An antibody approaching this site on arsenate reductase from a Euryarchaeota archaeon faced a mixed chemical problem. Aspartate carboxylates, which are costly to strip of water, lay among nonpolar side chains on a surface built from helices, strands and loops. The structures described here were all computed, and each change in binding reflects how a structure prediction model rated the variant's interface, with nothing measured.

The target sequence was: MIIYHFNRCSKSRNALNVLLNNNIEHTVVDYQKNPLDMDVIADLINRSNHKAIDFVRMSKETTIDRDASNDTIIDYLSNHPKFLQRPILDDGVHVIIARPLELLGGMPKLSHLFATE

The starting antibody Fv was: VH: EVQLQESGPSLVKPSQTLSLTCSVTGDSITSGFWSWIRKFPGNKLEYMGYISLSGNTHYHPSLKSRISITRDTSKNQYYLQLNSVTTEDTATYYCARLSDGYWGQGTSVTVSS VL: DIVLTQSPATLSVTPGDSVSLSCRASQSIFEALHWYQQKSHESPRLLIKYAEQLMSGIPSRFSGSGSGTDFTLSINSVETEDFGMYFCQQRFFRLRTFGGGTKLEIK

Modelled complex:
Amino acid sequence: MIIYHFNRCSKSRNALNVLLNNNIEHTVVDYQKNPLDMDVIADLINRSNHKAIDFVRMSKETTIDRDASNDTIIDYLSNHPKFLQRPILDDGVHVIIARPLELLGGMPKLSHLFATE
Amino acid sequence: EVQLQESGPSLVKPSQTLSLTCSVTGDSITSGFWSWIRKFPGNKLEYMGYISLSGNTHYHPSLKSRISITRDTSKNQYYLQLNSVTTEDTATYYCARLSDGYWGQGTSVTVSS
Amino acid sequence: DIVLTQSPATLSVTPGDSVSLSCRASQSIFEALHWYQQKSHESPRLLIKYAEQLMSGIPSRFSGSGSGTDFTLSINSVETEDFGMYFCQQRFFRLRTFGGGTKLEIK
Repeated sequence: MIIYHFNRCSKSRNALNVLLNNNIEHTVVDYQKNPLDMDVIADLINRSNHKAIDFVRMSKETTIDRDASNDTIIDYLSNHPKFLQRPILDDGVHVIIARPLELLGGMPKLSHLFATE
Repeated sequence: EVQLQESGPSLVKPSQTLSLTCSVTGDSITSGFWSWIRKFPGNKLEYMGYISLSGNTHYHPSLKSRISITRDTSKNQYYLQLNSVTTEDTATYYCARLSDGYWGQGTSVTVSS
Repeated sequence: DIVLTQSPATLSVTPGDSVSLSCRASQSIFEALHWYQQKSHESPRLLIKYAEQLMSGIPSRFSGSGSGTDFTLSINSVETEDFGMYFCQQRFFRLRTFGGGTKLEIK
């Protein structure tokens, strides 16, 4: 499992701790220190159930339109790694932005950790 | 079929600016990411940078102070400019669309007095 | 920077031999490893993308394997047209990098 992580973000740390505390095999990708190729960003967006715009961390500094095309979003995020939303988890099939953390229940290896009856 | 062709001088003097053109046919340069790569004597390849579909650029950190990649969408051309060249910039220069493996033929550039 | 180390630097073989070329990444690039062939006085030719996906028009004697940090290009029964340079490239991180190359030459 891959976690796209930013250690100064509490939500990113919480997701990483779920993996650590449950002994889930994973690799941590520091996407701000080592920015992602645009093909990787495109693949994450295309394999998720999230809208492409949900991968943008919106702030007062962001300059992208909420109506931007998928290609424009991919281009923007490849040039501005700090605006990539975190954490992102990828098990090779599923891609989830863990906001809220309970969305991790969509990962088969993690589904038992989030309330289902 | 997409075709790329490099053009420009084969000889540039040290401290001058190297300027190359990539002419593209068969697709628009506003579609995809368009790269410059060079091959040094001794067969070492270096990825120099790209220009994206929106005109955004990214450069190799070792070149960032000297490199500029630009385009003219009306001519379907994109360009490499490398400032303050030295003999260590002697190489064969390629333009490419790496996603699907289309490369130009390459142009040999010698930097010499 | 992601360093790609290719080995061996030179591989001398007789046509008909089967060979394996190695590419090792300094950190995981998952499956984002691509293989190129470059013959003398030609442009690089993309053989394999994403470690294992053979490009259209590339002979089936070429195959790729690996993930993470260790990758292999295999050529079953080398033909005379296969001699030349082979490069790996990573495209997981935005700063795309090439390996140092392996020269495949006739023994």

Numbering is sequential along each chain rather than by an antibody scheme, and residues without a chain label belong to the target. Initially, heavy-chain CDR-H2 gathered around D75, light-chain CDR-L3 ran along the loop from N34 to D37, and light-chain CDR-L1 lay against the strands. Each variant was built on the current lead and compared with it.

The first variant combined light-chain R91K and F93N. The arginine had only grazed D37, D39 and V40, while the phenylalanine rested against N34. The pair was computed to be strongly unfavorable. No reliable pose emerged, so the contacts could not explain the loss or assign it to either substitution.

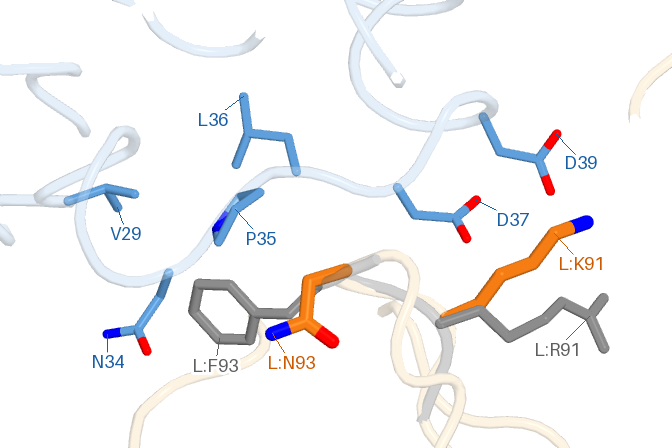
Light-chain R91K and F93N, overlaid on the earlier pose near N34, D37 and D39, with old side chains gray, new ones orange and target residues blue. The close-ups each come from a single predicted structure, whose polar contacts are dashed; the discussion ignores those that don't recur across predictions.

Heavy-chain F33K replaced a CDR-H1 ring that lay against M38 and D75. It was computed to be favorable and became the current lead. The lysine kept the M38 contact and formed a salt bridge with D37, while light-chain R96 gained one with D39. A flexible chain ending in a positive charge probably suited this acidic neighborhood better than a ring did.

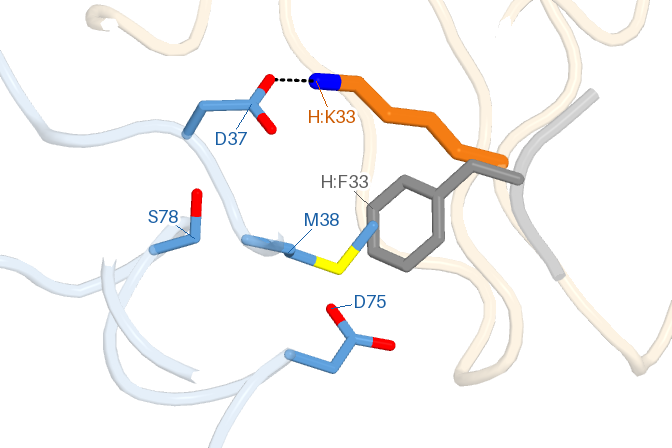
Heavy-chain F33K beside D37, M38 and D75.

Heavy-chain S52T added a methyl group to a CDR-H2 serine that hydrogen-bonded to D75. The computed effect was unfavorable. Threonine kept the bond and touched M38 and D75, but heavy-chain L53 lost contact with D71 and D75, and heavy-chain Y50 lost its hydrogen bond to N79. The branch may have displaced its neighbors.

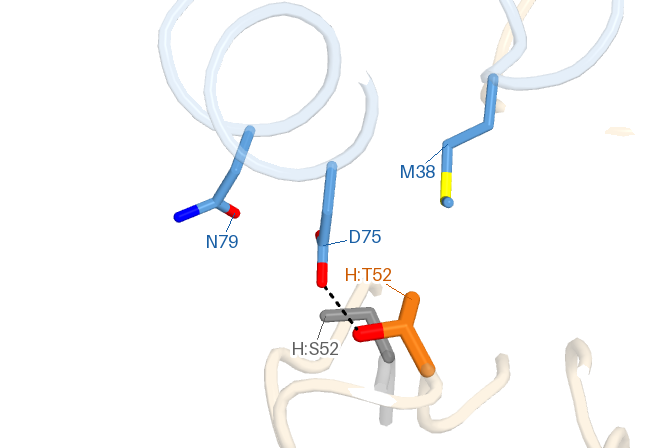
Heavy-chain S52T with M38, D75 and N79.

Light-chain F92Y altered a CDR-L3 residue whose ring sat among Y4, V29, L36 and V40 and whose backbone hydrogen-bonded to that of D37. The added hydroxyl was computed to be strongly unfavorable. Tyrosine gained a hydrogen bond to Y4 but lost V29, and the bond from heavy-chain Y50 to N79 disappeared. This largely nonpolar patch apparently accommodated a polar tip poorly.

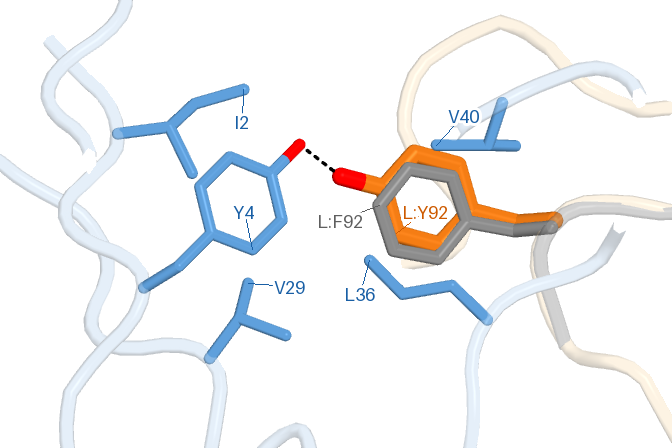
Light-chain F92Y among Y4, V29, L36 and V40.

Light-chain F92I exchanged the same ring, with its contacts to Y4, V29, L36 and V40, for a branched aliphatic side chain. This too was computed to be strongly unfavorable, and the complex could not be placed with confidence. Hydrophobicity alone seemed insufficient here.

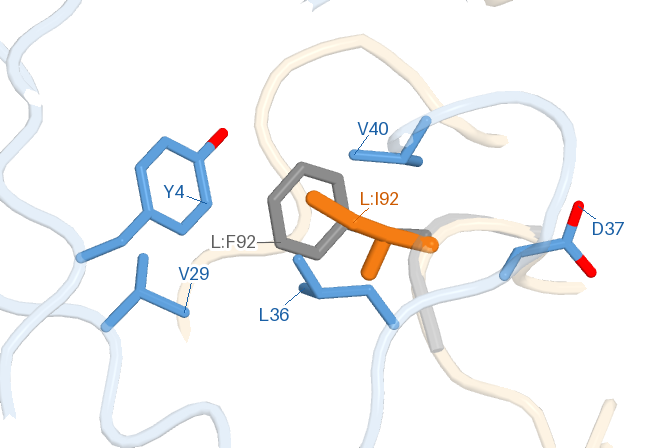
Light-chain F92I, overlaid on the earlier pose near Y4, V29, L36 and V40.

Light-chain F92Y was then paired with light-chain R94I. The arginine had lain against P35, shared a backbone hydrogen bond with it, and bonded to the backbone of S78. The computed outcome was strongly unfavorable. Isoleucine retained the P35 interactions but merely touched S78, and tyrosine again bonded to Y4 and lost V29. The links from heavy-chain Y50 to N79 and light-chain R96 to D39 also broke. Since the tyrosine alone had been costly, the isoleucine's share was unclear.

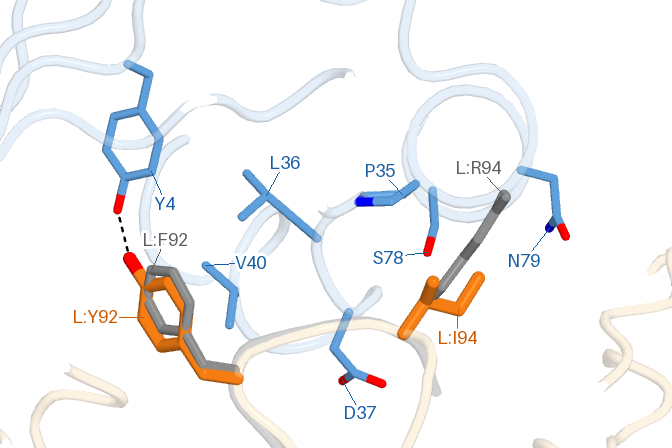
Light-chain F92Y and R94I with Y4, P35, V40 and S78.

Light-chain F92P put proline in place of the phenylalanine that joined the nonpolar patch to the D37 backbone. It was computed to be strongly unfavorable and gave no dependable pose. Proline lacks both an aromatic ring and an amide hydrogen, so it may have disturbed packing and backbone pairing together.

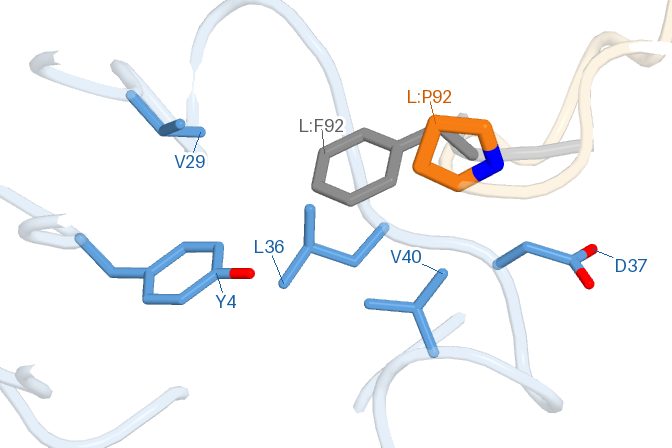
Light-chain F92P near Y4, L36, D37 and V40.

Light-chain A32F and R94S changed a CDR-L1 alanine with no persistent target contact and the arginine that engaged P35 and S78. Together they were computed to be favorable, and both were carried forward. The new ring reached V40, while serine kept the backbone bond to P35 and gave up S78. Heavy-chain H58 gained contact with P35, and heavy-chain L53 lost D71. Added nonpolar coverage may have helped, although neither substitution was tested alone.

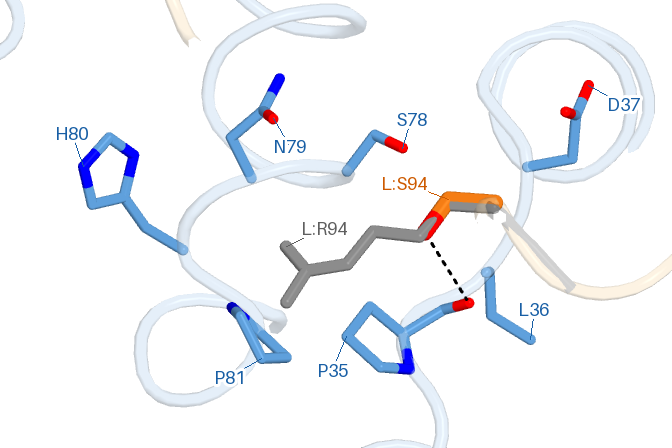
Light-chain R94S beside P35 and S78.

Heavy-chain H58S shortened the histidine now touching P35, and light-chain E52S removed a CDR-L2 carboxylate that had no lasting contact. This variant, computed to be favorable, became the current lead. The heavy-chain serine only brushed N79 and the light-chain serine remained unengaged, but heavy-chain Y50 settled against N79 and heavy-chain L53 regained D71. Extra room for CDR-H2 or less repulsion from the acidic surface could have been responsible.

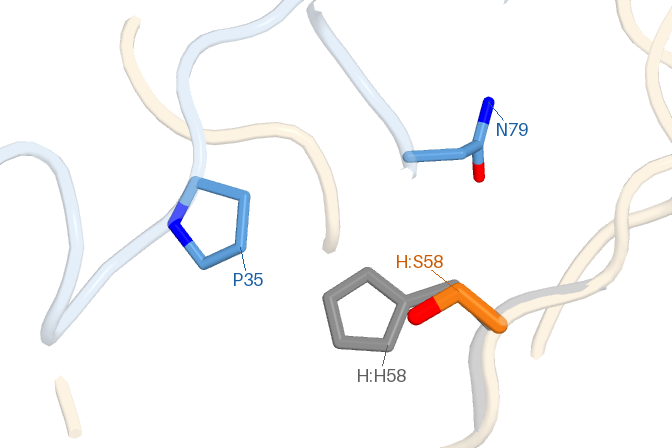
Heavy-chain H58S with P35 and N79.

Heavy-chain S54D and light-chain F30Q replaced a serine that bonded to D75 through both backbone and side chain, and a ring that covered I2, T27 and V29. The combination was computed to be unfavorable. Aspartate lost the D75 bonds and scarcely reached N79 and H80, while glutamine kept I2 and bonded to D90. The light chain gained contacts with D39 and D43, but heavy-chain K33 lost its D37 salt bridge. Repulsion from D75 was a plausible cause, though not an isolated one.

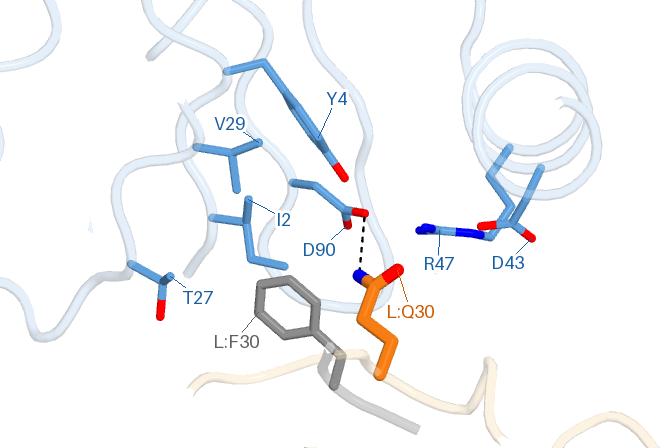
Light-chain F30Q near I2, T27, V29 and D90.

Heavy-chain L53F and N56S both fell in CDR-H2, where leucine touched M38, D71 and D75, and asparagine bonded to D75 and leaned on N79. Their computed effect was unfavorable. Phenylalanine kept only D71, serine kept only the D75 bond, and heavy-chain S54 lost its backbone bond to D75. The altered sizes probably loosened the loop's fit.

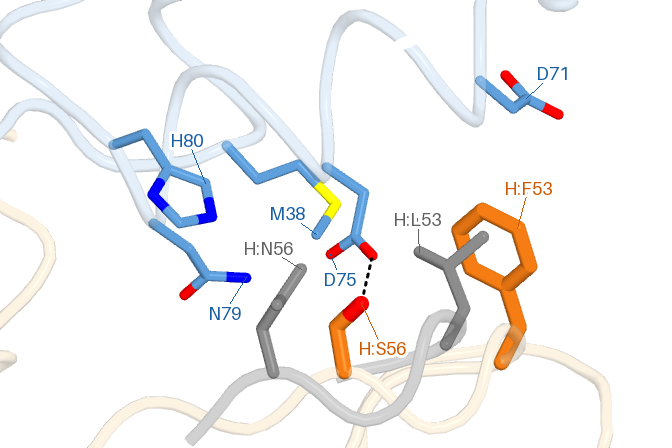
Heavy-chain L53F and N56S with M38, D71, D75 and N79.

Heavy-chain K33F restored the original ring in place of the lysine that paired with D37 and touched M38. The reversion was computed to be strongly unfavorable. Phenylalanine again lay on M38 and D75, heavy-chain L53 lost M38, and a new salt bridge from light-chain R91 to D39 did not compensate. This strengthened the inference that the position benefited from positive charge.

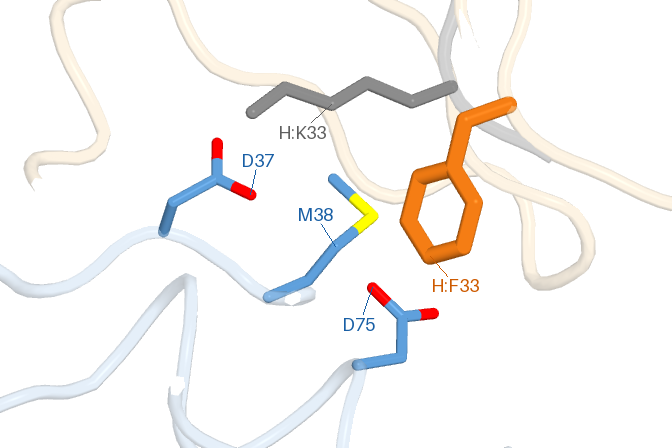
Heavy-chain K33F beside D37, M38 and D75.

Heavy-chain L53F was next combined with light-chain F93Y, changing the leucine on M38, D71 and D75 and a ring that now touched N34 and L36. The result was computed to be unfavorable. Tyrosine preserved the ring's contacts and light-chain Q27 bonded to N34, but the new phenylalanine missed M38. Heavy-chain Y50 lost N79, and heavy-chain S54 again lost its backbone bond, suggesting without proving that the bulkier residue distorted CDR-H2.

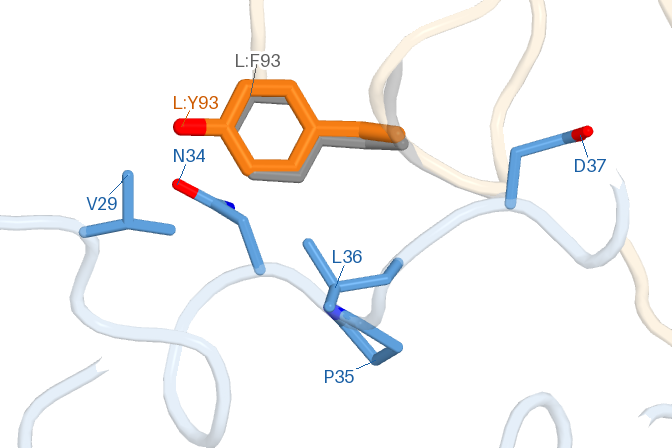
Light-chain F93Y with N34, P35 and L36.

Light-chain L95P changed a CDR-L3 leucine that made no regular contact with the target. It was computed to be roughly neutral and was not retained. Proline was equally unengaged, yet heavy-chain K33 switched from D37 to D71, and heavy-chain Y50 moved from N79 to M38 and D75. These exchanges may have offset one another.

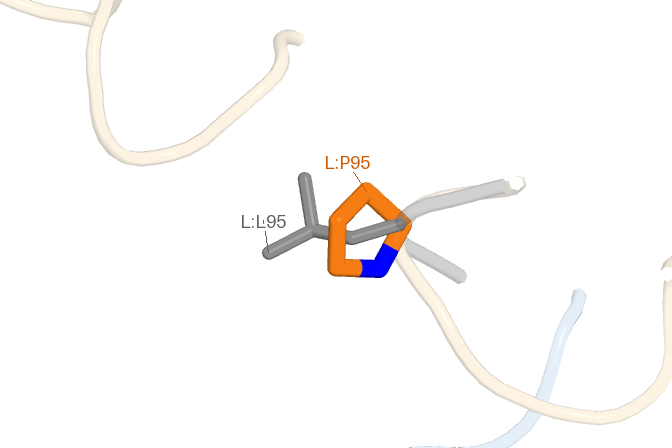
Light-chain L95P, with no target residue close enough to be drawn.

Heavy-chain N56S and light-chain F93Y together replaced the asparagine at D75 and N79 and the ring on N34 and L36. The computed change was unfavorable. Serine made only glancing contact, tyrosine lost L36, and the backbone bond from heavy-chain S54 to D75 was again absent. A looser hold on D75 was a likely reason, although the two effects could not be separated.

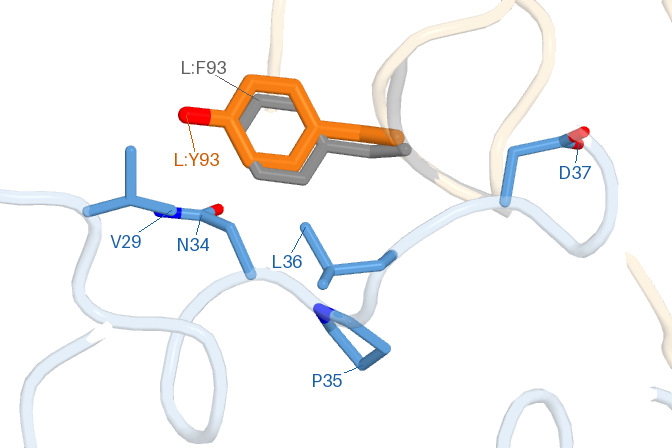
Light-chain F93Y near N34, L36 and D37.

Heavy-chain Y50H and light-chain F92M replaced the tyrosine that bonded to and rested on N79, and the ring among Y4, V29, L36 and V40. This pairing was computed to be strongly unfavorable. Histidine hardly reached N79, while methionine lost L36 but kept the other contacts. The result fitted a preference for phenylalanine in that patch, though the weakened N79 contact may also have mattered.

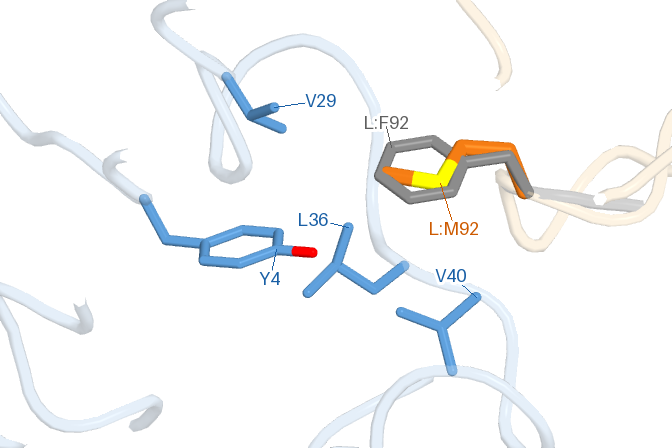
Light-chain F92M among Y4, V29, L36 and V40.

Light-chain Q27N and F30V shortened a CDR-L1 glutamine that skimmed N34 and the ring over I2, T27 and V29. They were computed to be about neutral, leaving the current lead in place. Asparagine made no stable contact and valine kept only I2, which suggested that covering T27 and V29 contributed little.

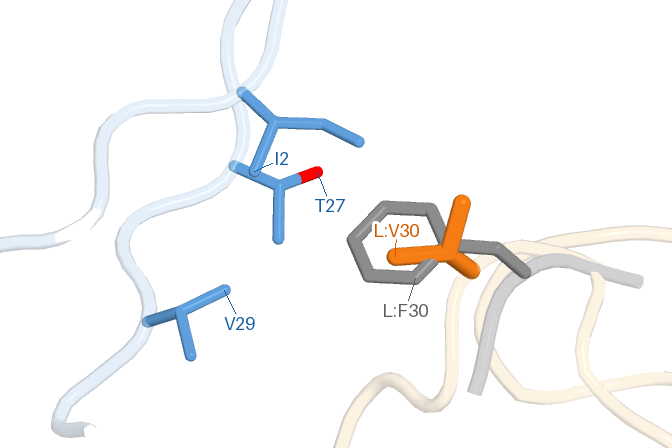
Light-chain F30V with I2, T27 and V29.

The best design overall carried heavy-chain F33K and H58S with light-chain A32F, E52S and R94S. It was computed to be far more favorable than the start, and its interface was predicted with confidence.

Its sequence was: VH: EVQLQESGPSLVKPSQTLSLTCSVTGDSITSGKWSWIRKFPGNKLEYMGYISLSGNTSYHPSLKSRISITRDTSKNQYYLQLNSVTTEDTATYYCARLSDGYWGQGTSVTVSS VL: DIVLTQSPATLSVTPGDSVSLSCRASQSIFEFLHWYQQKSHESPRLLIKYASQLMSGIPSRFSGSGSGTDFTLSINSVETEDFGMYFCQQRFFSLRTFGGGTKLEIK

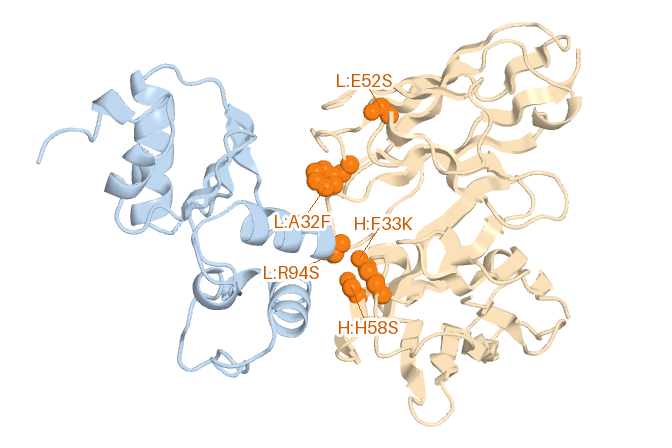
The final complex, with the target pale blue, the binder pale orange and side chains that differ from the start as orange spheres.

Overall, the predictions favored positive charge facing the aspartates, most clearly lysine at heavy-chain position 33, with light-chain R96 also pairing with D37 and D39. They favored phenylalanine at light-chain position 92 against Y4, V29, L36 and V40, where every variant carrying a replacement fared much worse. Around D75 and N79, they preferred the hydrogen-bond donors of heavy-chain Y50, S52, S54 and N56, with heavy-chain L53 as a compact nonpolar neighbor. Paired substitutions gave more tentative support to phenylalanines at light-chain positions 32 and 93, and to serines at heavy-chain position 58 and light-chain positions 52 and 94. Light-chain positions 27, 30 and 95 tolerated some change. The changes to avoid, as modelled, were removing the heavy-chain lysine's charge, altering the light-chain F92 ring, and adding bulk or negative charge beside D75.